Mutating a nanobody against a Ferrovibrio PAS domain-containing protein

The target, a PAS domain-containing protein from Ferrovibrio sp.: MIETTPERPRIQERPAPEDLLLQDLLAYWQSKIGPDGRLPSRSDIDPAERTHLLPYLFLIDVESGTGPQPAYRVRLLGTAQSVIYNGSFAGQTIDQMMGSKATLFRHAFDQVRLRRGPVGYAGKLIWWFGKEWIDFESIQMPLAGDGENVDMIIGAAVFSIMGRKWG

The starting nanobody: QVQLVESGGGLVQAGGSLRLSCAASGITFRPSLMAWYRQDPGKQRALVARITAGGNTYYDDSVKGRFTISRDNAKNTVHLQMNSLKPEDTAVYYCNAIPYYSTKHYWGQGTQVTVSS

The predicted pose of the binder on its target:
């Protein structure tokens, strides 16, 4: 009899980031929140202020108005992301990029939109064939050009292989 | 219930030094970002310095090289060492914190710093 492992989650939401690069990005994003809690806009974020994060960053456009749910479109994947996924995917939707695994990403991005706040995850890279043994940690945060309506998601992910950080 | 309490403000001659301290209390409070802001009369609060839990810092250009921010994560305290003070540094200084995965700023009541010529 072979014991299965499906009851143990392979991806878990985390209450705080462990990785120092992710902590830095979170604090940078938080530094741009107005005193009344208004969300930062894309123009408040200058990647040149955090060049060490660039390989790990991603930017996702939130596109509404074509159906009952928004589309999520890749604006940018940093080089560490692009190597893991073997592509930049700029201009493609998450559905085009991830195929049948897109629901995992849509769920995470939906949480960012609905909570209007940051979320973080850690676990195994179960959405990418042949790389399911890679550990990851990620954080995602909303951006809103008007301070209220989420129109973009900024985030980062770090990866480790056999306990060693990759990228 | 979260409280931020500042101390260490006061009157000092130009060229002098002050050390501001801020303690955060609340059994479940976990600050991700801690910062010092200052407010001139009739103006909005402006960032002076910030520090992450991992020790990364940022300083406004007007205070670089003169001010140093530090924090003690075990005590949830943040400090601002202010050296070479100028009359232009006169302001009410506010402690600020944002918990992990939060958009909410928590503020202290402020402490007055006055730098005389």
């Amino acid at each position: 009899m072979i014991e299965t492992t499906p009851e143990r989650p392979r991806i878990q939401e985390r209450p705080a980031p462990e990785d120092l690069l992710l902590q830095d990005l979170l604090a940078y994003w938080q530094s741009k929140i107005g005193p009344d809690g208004r969300l930062p806009s894309r123009s408040d974020i200058d990647p040149a202020e955090r060049t060490h994060l660039l390989p790990y960053l991603f930017l996702i456009d939130v596109e509404s108005g074509t159906g009952p749910q928004p589309a999520y479109r890749v604006r940018l994947l940093g080089t560490a992301q692009s190597v893991i996924y073997n592509g930049s995917f700029a201009g493609q939707t998450i559905d085009q990029m991830m195929g049948s695994k897109a629901t995992l990403f849509r769920h995470a991005f939906d949480q960012v939109r609905l909570r209007r706040g940051p979320v973080g995850y850690a676990g195994k890279l179960i959405w990418w064939f042949g790389k399911e043994w890679i550990d990851f940690e990620s954080i995602q945060m909303p951006l809103a050009g008007d301070g209220e309506n989420v129109d973009m998601i900024i985030g980062a992910a770090v990866f480790s292989i056999m306990g060693r950080k990759w990228g | 219930q979260v409280q931020l309490v500042e101390s260490g403000g006061g009157l000092v001659q130009a060229g002098g030094s002050l050390r501001l301290s801020c303690a955060a209390s609340g059994i479940t409070f976990r600050p991700s970002l801690m910062a010092w802001y200052r407010q001139d009369p009739g103006k909005q609060r402006a960032l002076v310095a910030r520090i992450t839990a991992g020790g990364n810092t940022y300083y406004d250009d007007s205070v670089k090289g003169r001010f140093t921010i530090s924090r003690d994560n075990a005590k949830n305290t943040v400090h601002l060492q202010m050296n070479s003070l100028k009359p232009e540094d006169t302001a009410v200084y506010y402690c600020n914190a944002i918990p992990y995965y939060s958009t909410k700023h928590y503020w202290g009541q402020g402490t007055q710093v006055t730098v005389s010529s």

The site centred on a target helix bearing Leu26, Ala27, Gln30 and Ser31, flanked by loops at Pro15–Pro17 and Ile33–Pro35. The nanobody, numbered sequentially here, met the helix with CDR1 and CDR2, while CDR3 reached both loops. Each mutant was built from and compared with the best design so far, the reference. All structures and outcomes were computed, and none was measured.

The first mutant combined Tyr58→Glu in CDR2 with Tyr100→Ser in CDR3. Tyr58 had no steady target contact, whereas Tyr100 lay against target Ala16, Pro17 and Leu26. The mutant was predicted to be a tighter partner and became the reference. Ser100 kept only target Ala16, but binder Phe29 reached target Pro15, and binder Tyr101 reached target Arg14. Removing a ring may have let its neighbours settle, although neither mutation was tested alone.

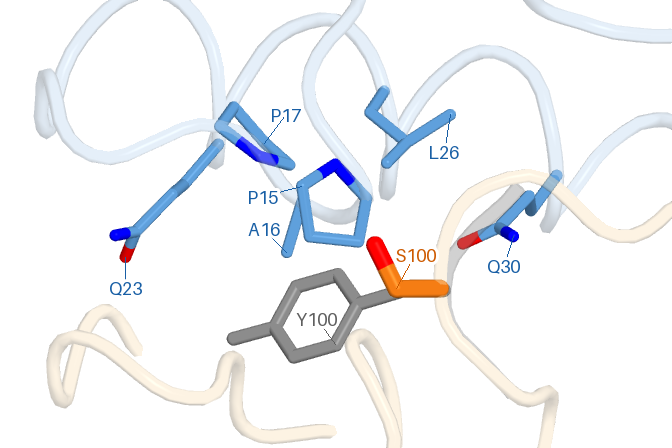
Tyr100→Ser near target Ala16, Pro17 and Leu26, with the old side chain gray, the new one orange and the target blue. Here and below, any dashes link polar atoms that lie close in one sampled model; the text counts only contacts that most of the models share.

Next came Thr52→Asn and Ala53→Met in CDR2, where Thr52 rested on target Ala27 and Ala53 grazed target Gln23. This was a predicted upgrade to binding, and both were carried forward. Asn52 stayed on target Ala27, and Met53 lay against target Gln23, plausibly filling space that a methyl group could not. Binder His105 also recovered a hydrogen bond to the target's Ile33 backbone, lost in the previous step.

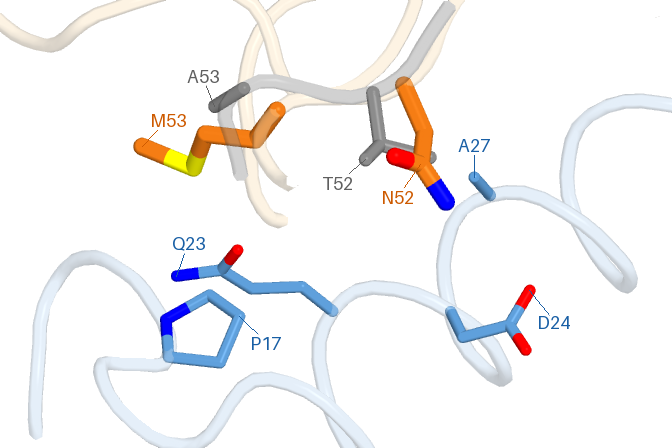
Thr52→Asn and Ala53→Met near target Gln23, Asp24 and Ala27.

Asn56→Pro and Ser100→Gly replaced a CDR2 residue that brushed target Asp24 and the serine on target Ala16. The mutant was computed to fall behind the reference. Pro56 made no lasting contact, and the backbone hydrogen bond to target Gln30 passed from binder Pro99 to Gly100. Proline restricts a backbone and glycine frees it, so either could have disturbed its loop.

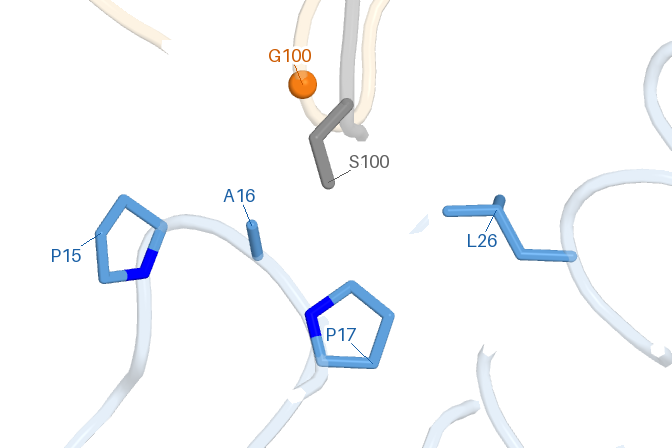
Ser100→Gly near target Pro15, Ala16, Pro17 and Leu26.

Gly54→Arg was paired with Ile98→Leu. Gly54 in CDR2 skimmed target Leu20 and Gln23, and Ile98 in CDR3 leaned on target Gln30. The modelled grip was far looser than before. The binder could not be placed reliably, so crowding by arginine or a misfit from leucine's different branching remained guesses.

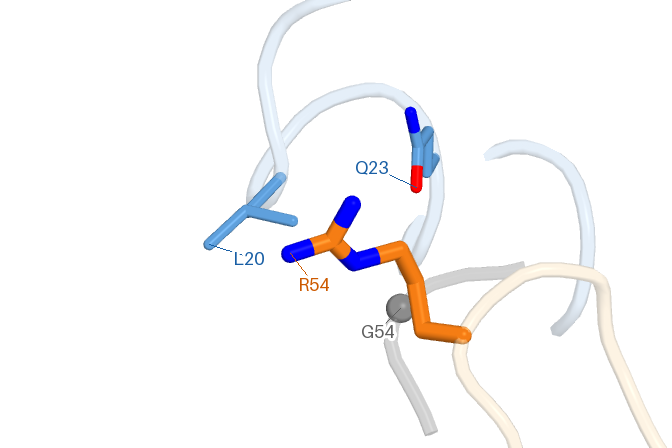
Gly54→Arg near target Leu20 and Gln23.

Pro99→Leu and Ser100→Asn changed adjacent CDR3 residues, the first bonded through its backbone to target Gln30 and the second touching target Ala16. In silico, this looked like a downgrade. Both interactions survived, so the contacts did not explain it, though proline's rigidity may have helped shape the loop.

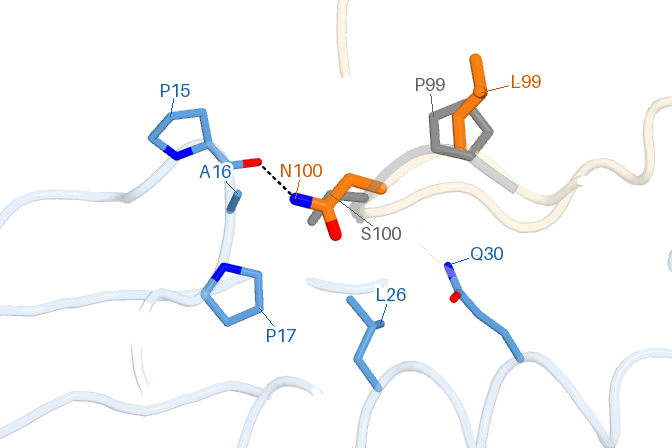
Pro99→Leu and Ser100→Asn near target Ala16, Leu26 and Gln30.

Leu33→Arg and Ser102→Asp introduced charges where Leu33 in CDR1 covered target Gln30 and Ser31, and where the backbone of Ser102 in CDR3 bonded to that glutamine. The prediction was a far looser partner. No convincing binding arrangement emerged, perhaps because burying a charge against this neutral stretch of helix cost too much.

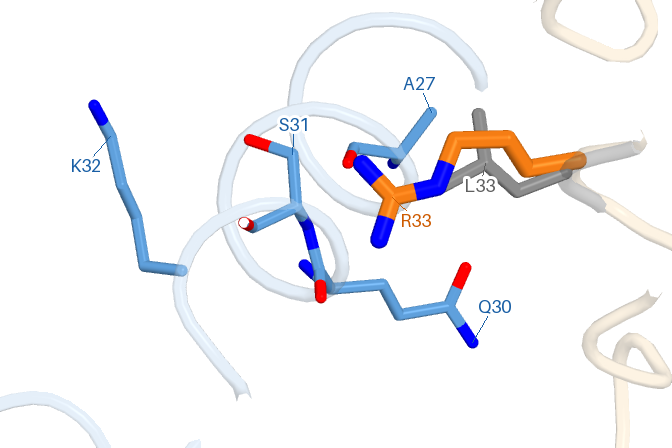
Leu33→Arg, overlaid on the earlier design's pose, near target Ala27, Gln30, Ser31 and Lys32.

Phe29→Ile came with Ser102→Val. Phe29 in CDR1 by then had no persistent contact, while Ser102 made its backbone bond to target Gln30. The pair amounted to a predicted downgrade. Ile29 stayed clear, and Val102 lost the bond, only brushing target Ile33. Binder Ile98 gained a backbone bond to target Gln30, but binder Tyr101 left target Pro15, Ala16 and Pro17, suggesting that the branched valine had reshaped CDR3.

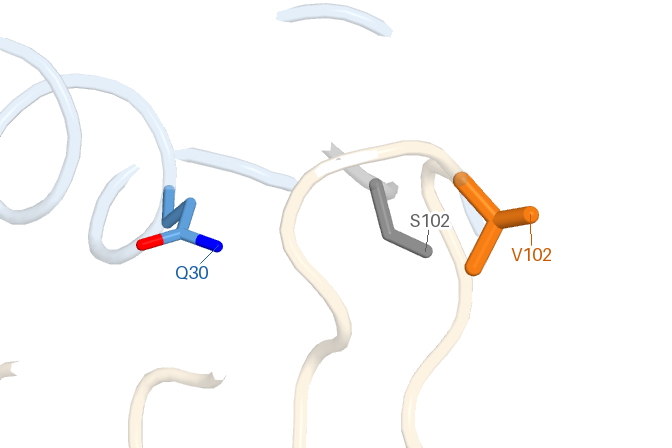
Ser102→Val near target Gln30.

Gly54→Arg and Ser102→Arg replaced the glycine beside target Leu20 and Gln23 and the serine bonded to target Gln30. The calculation put this mutant far behind the reference, with no trustworthy complex to inspect. Either position may have lacked room for a long, charged side chain.

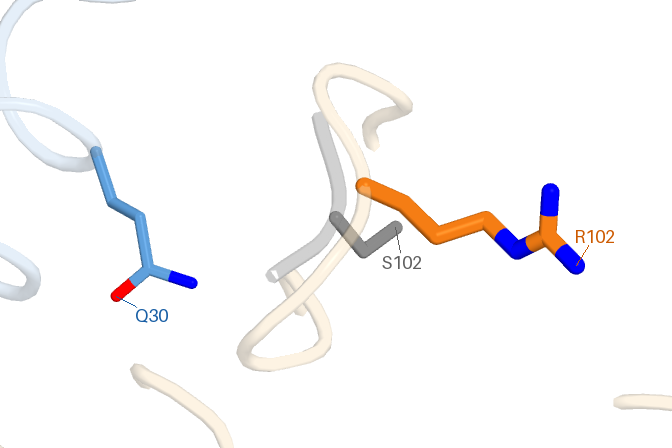
Ser102→Arg near target Gln30.

Pro31→Arg in CDR1 accompanied Thr103→Val in CDR3. Pro31 had no regular partner, and Thr103 sat against target Trp29 and Ile33. The predicted grip was tighter than before, making this the new reference. Arg31 reached target Pro15 and Ala16, while Val103 kept threonine's partners. Valine has nearly the same shape, with a methyl replacing the hydroxyl, which probably suited that hydrophobic patch. Either mutation could have supplied the gain.

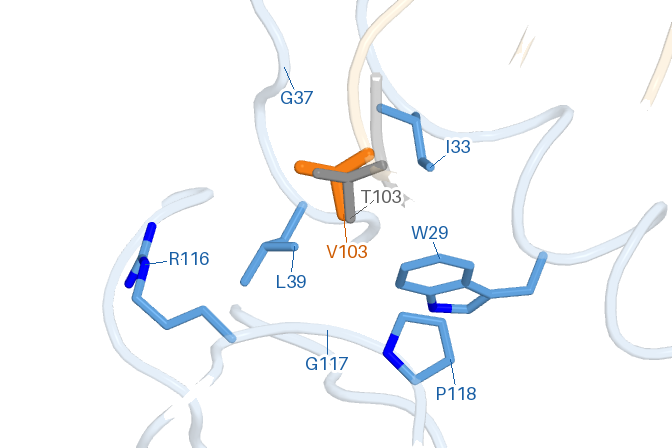
Thr103→Val near target Trp29, Ile33 and Leu39.

Gly54→Leu and Tyr101→Leu followed. The Gly54 backbone now bonded to target Gln23, and Tyr101 in CDR3 spread across target Pro15–Pro17, Leu26, Pro118–Gly120 and Ile139. In silico, this looked like an upgrade, and both were kept. Leu54 lay along target Gln23 and Asp24, and binder Met53 shifted from target Gln23 to Ala27. Leu101 retained target Pro15, Ala16, Leu26 and Pro118. A smaller hydrophobic residue apparently sufficed in that pocket, while CDR2 may have gained by covering more of the helix.

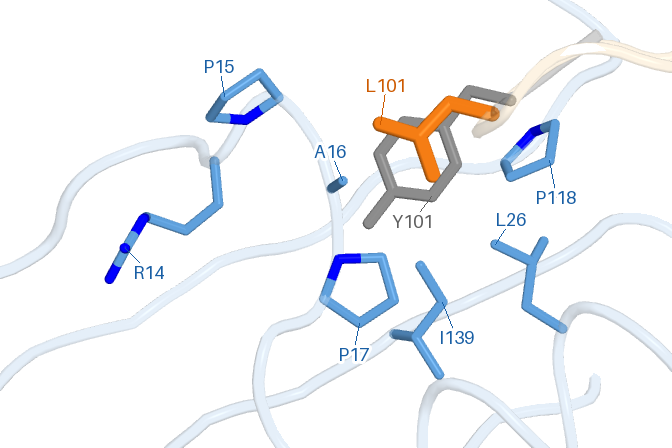
Tyr101→Leu near target Pro15, Ala16, Leu26 and Pro118.

Thr28→Asp in CDR1 and Lys104→Arg in CDR3 changed residues with no stable target contacts. The mutant was predicted to be an essentially unchanged partner, so the reference stood. Neither new side chain engaged the target, the likely reason, although binder Leu101 picked up target Pro17.

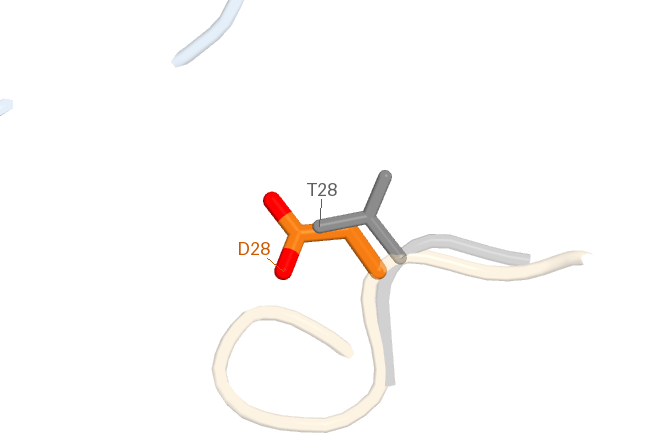
Thr28→Asp, with no target residue close enough to draw.

Thr28→Asp was then paired with Arg30→Ser, at another CDR1 position without a steady partner. This was computed to be neutral for binding and was not kept. Binder Leu101 again reached target Pro17, but both mutated residues stayed off the interface, where their charge seemed to matter little.

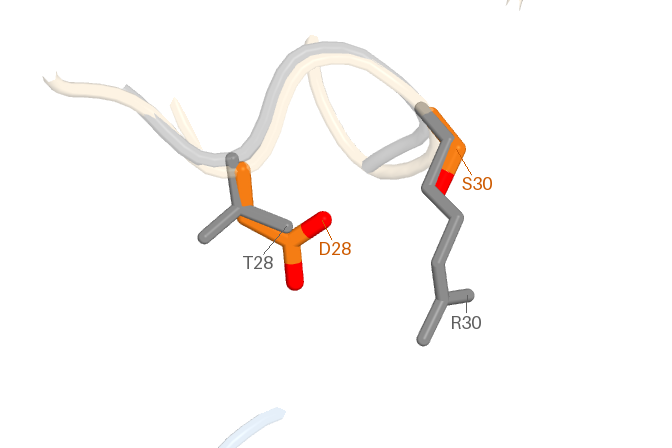
Thr28→Asp and Arg30→Ser, with no target residue close enough to draw.

Arg50→His was combined with His105→Met. Arg50 in CDR2 touched target Ser31, while His105 in CDR3 bonded to the backbone of target Ile33 and Gly34 and rested on Gly34 and Pro35. The prediction placed the mutant behind the reference. His50 still met target Ser31, and Met105 lay on the same target loop without the hydrogen bonds. Their loss was a plausible cost, evidently not repaid by binder Tyr37 reaching target Pro35, though His50 may have contributed.

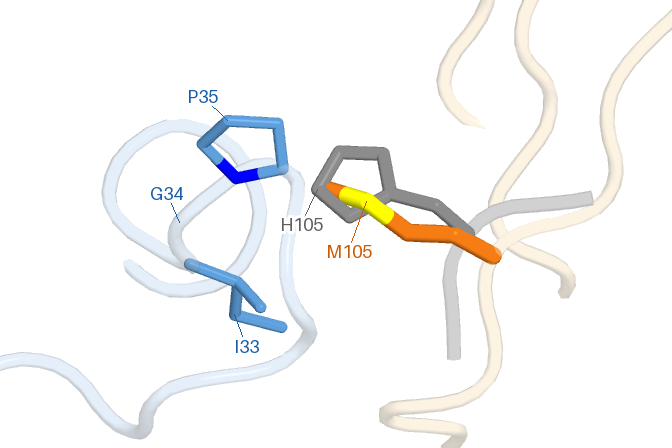
His105→Met near target Ile33, Gly34 and Pro35.

Leu33→Ser and His105→Tyr replaced the leucine over target Gln30 and Ser31 and the histidine on the target's Ile33–Pro35 loop. The modelled grip was much looser than before, and the nanobody had moved. Ser33 met target Phe129, and Tyr105 bonded to target Trp128 and the Ile84 backbone. Changing two anchors together probably cost the binder its original site.

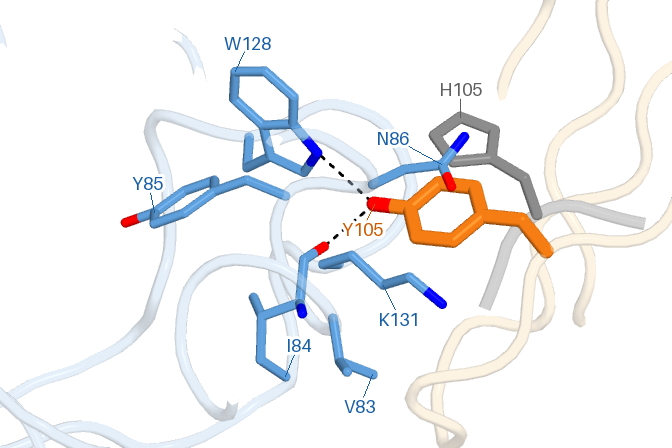
His105→Tyr, with the old binder overlaid on the new pose, near target Ile84, Asn86, Trp128 and Lys131.

Ile98→His and Pro99→Tyr altered residues that met target Gln30 through packing and a backbone bond, respectively. The result was a large predicted downgrade, with no dependable placement of the binder. Two aromatic rings may have been too bulky there, or the loop may have needed its proline.

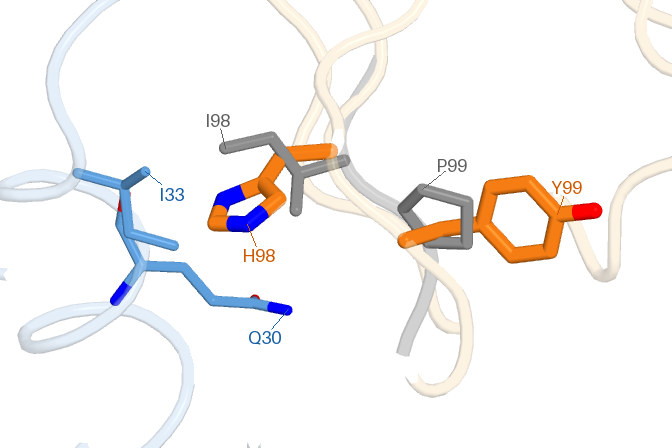
Ile98→His and Pro99→Tyr, overlaid on the earlier design's pose, near target Gln30 and Ile33.

Arg50→Gln and Leu54→His changed the CDR2 residues lying on target Ser31 and on target Gln23 and Asp24. The mutant was computed to trail the reference by a wide margin. Gln50 scarcely reached target Ser31. His54 touched target Leu20 and bonded to Gln23, while binder Met53 moved from target Ala27 back to Gln23. The new hydrogen bond apparently could not make up for packing lost along the helix.

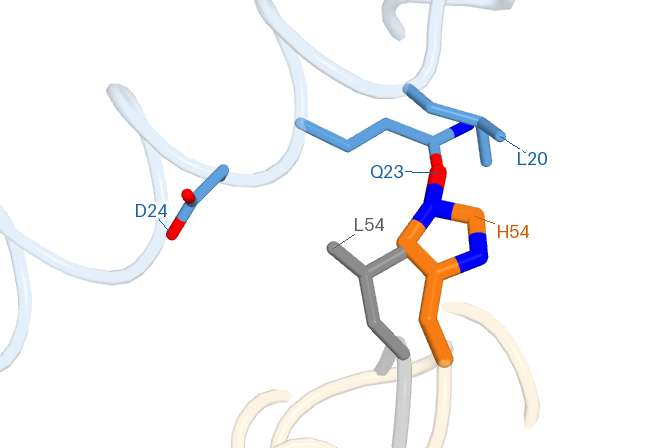
Leu54→His near target Leu20, Gln23 and Asp24.

The best design, predicted to bind far better than the start, carried Pro31→Arg, Thr52→Asn, Ala53→Met, Gly54→Leu, Tyr58→Glu, Tyr100→Ser, Tyr101→Leu and Thr103→Val.

Its sequence: QVQLVESGGGLVQAGGSLRLSCAASGITFRRSLMAWYRQDPGKQRALVARINMLGNTEYDDSVKGRFTISRDNAKNTVHLQMNSLKPEDTAVYYCNAIPSLSVKHYWGQGTQVTVSS

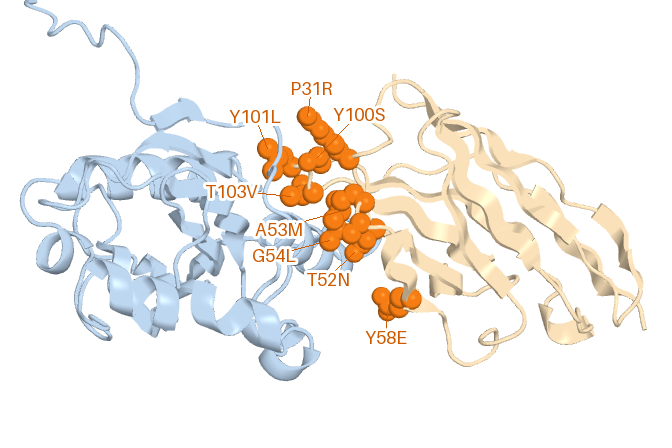
The final complex, with the target pale blue, the binder pale orange and side chains that differ from the start as orange spheres.

Because mutations came in pairs, preferences at single positions remained inferences. The predictions favored a binder that enclosed target Gln30, with Leu33 and Ile98 packed against it and the backbones of Pro99 and Ser102 bonded to it. They favored aliphatic side chains on either flank, Leu101 among target Pro15, Leu26 and Pro118, and Val103 against target Trp29, Ile33 and Leu39, with a small serine at binder position 100. Along the helix, they favored the reach of Arg50 to target Ser31, Asn52 and Met53 over target Ala27, and Leu54 on target Gln23 and Asp24. At the edges, Arg31 touched target Ala16, and His105 supplied hydrogen bonds to the target's Ile33 and Gly34 backbone.

The predictions argued against charged or small polar residues at binder position 33, charged or branched ones at 102, arginine or histidine at 54, and replacing Arg50, Ile98, Pro99 or His105. The changes at binder positions 28, 30 and 104, off the interface, made little predicted difference.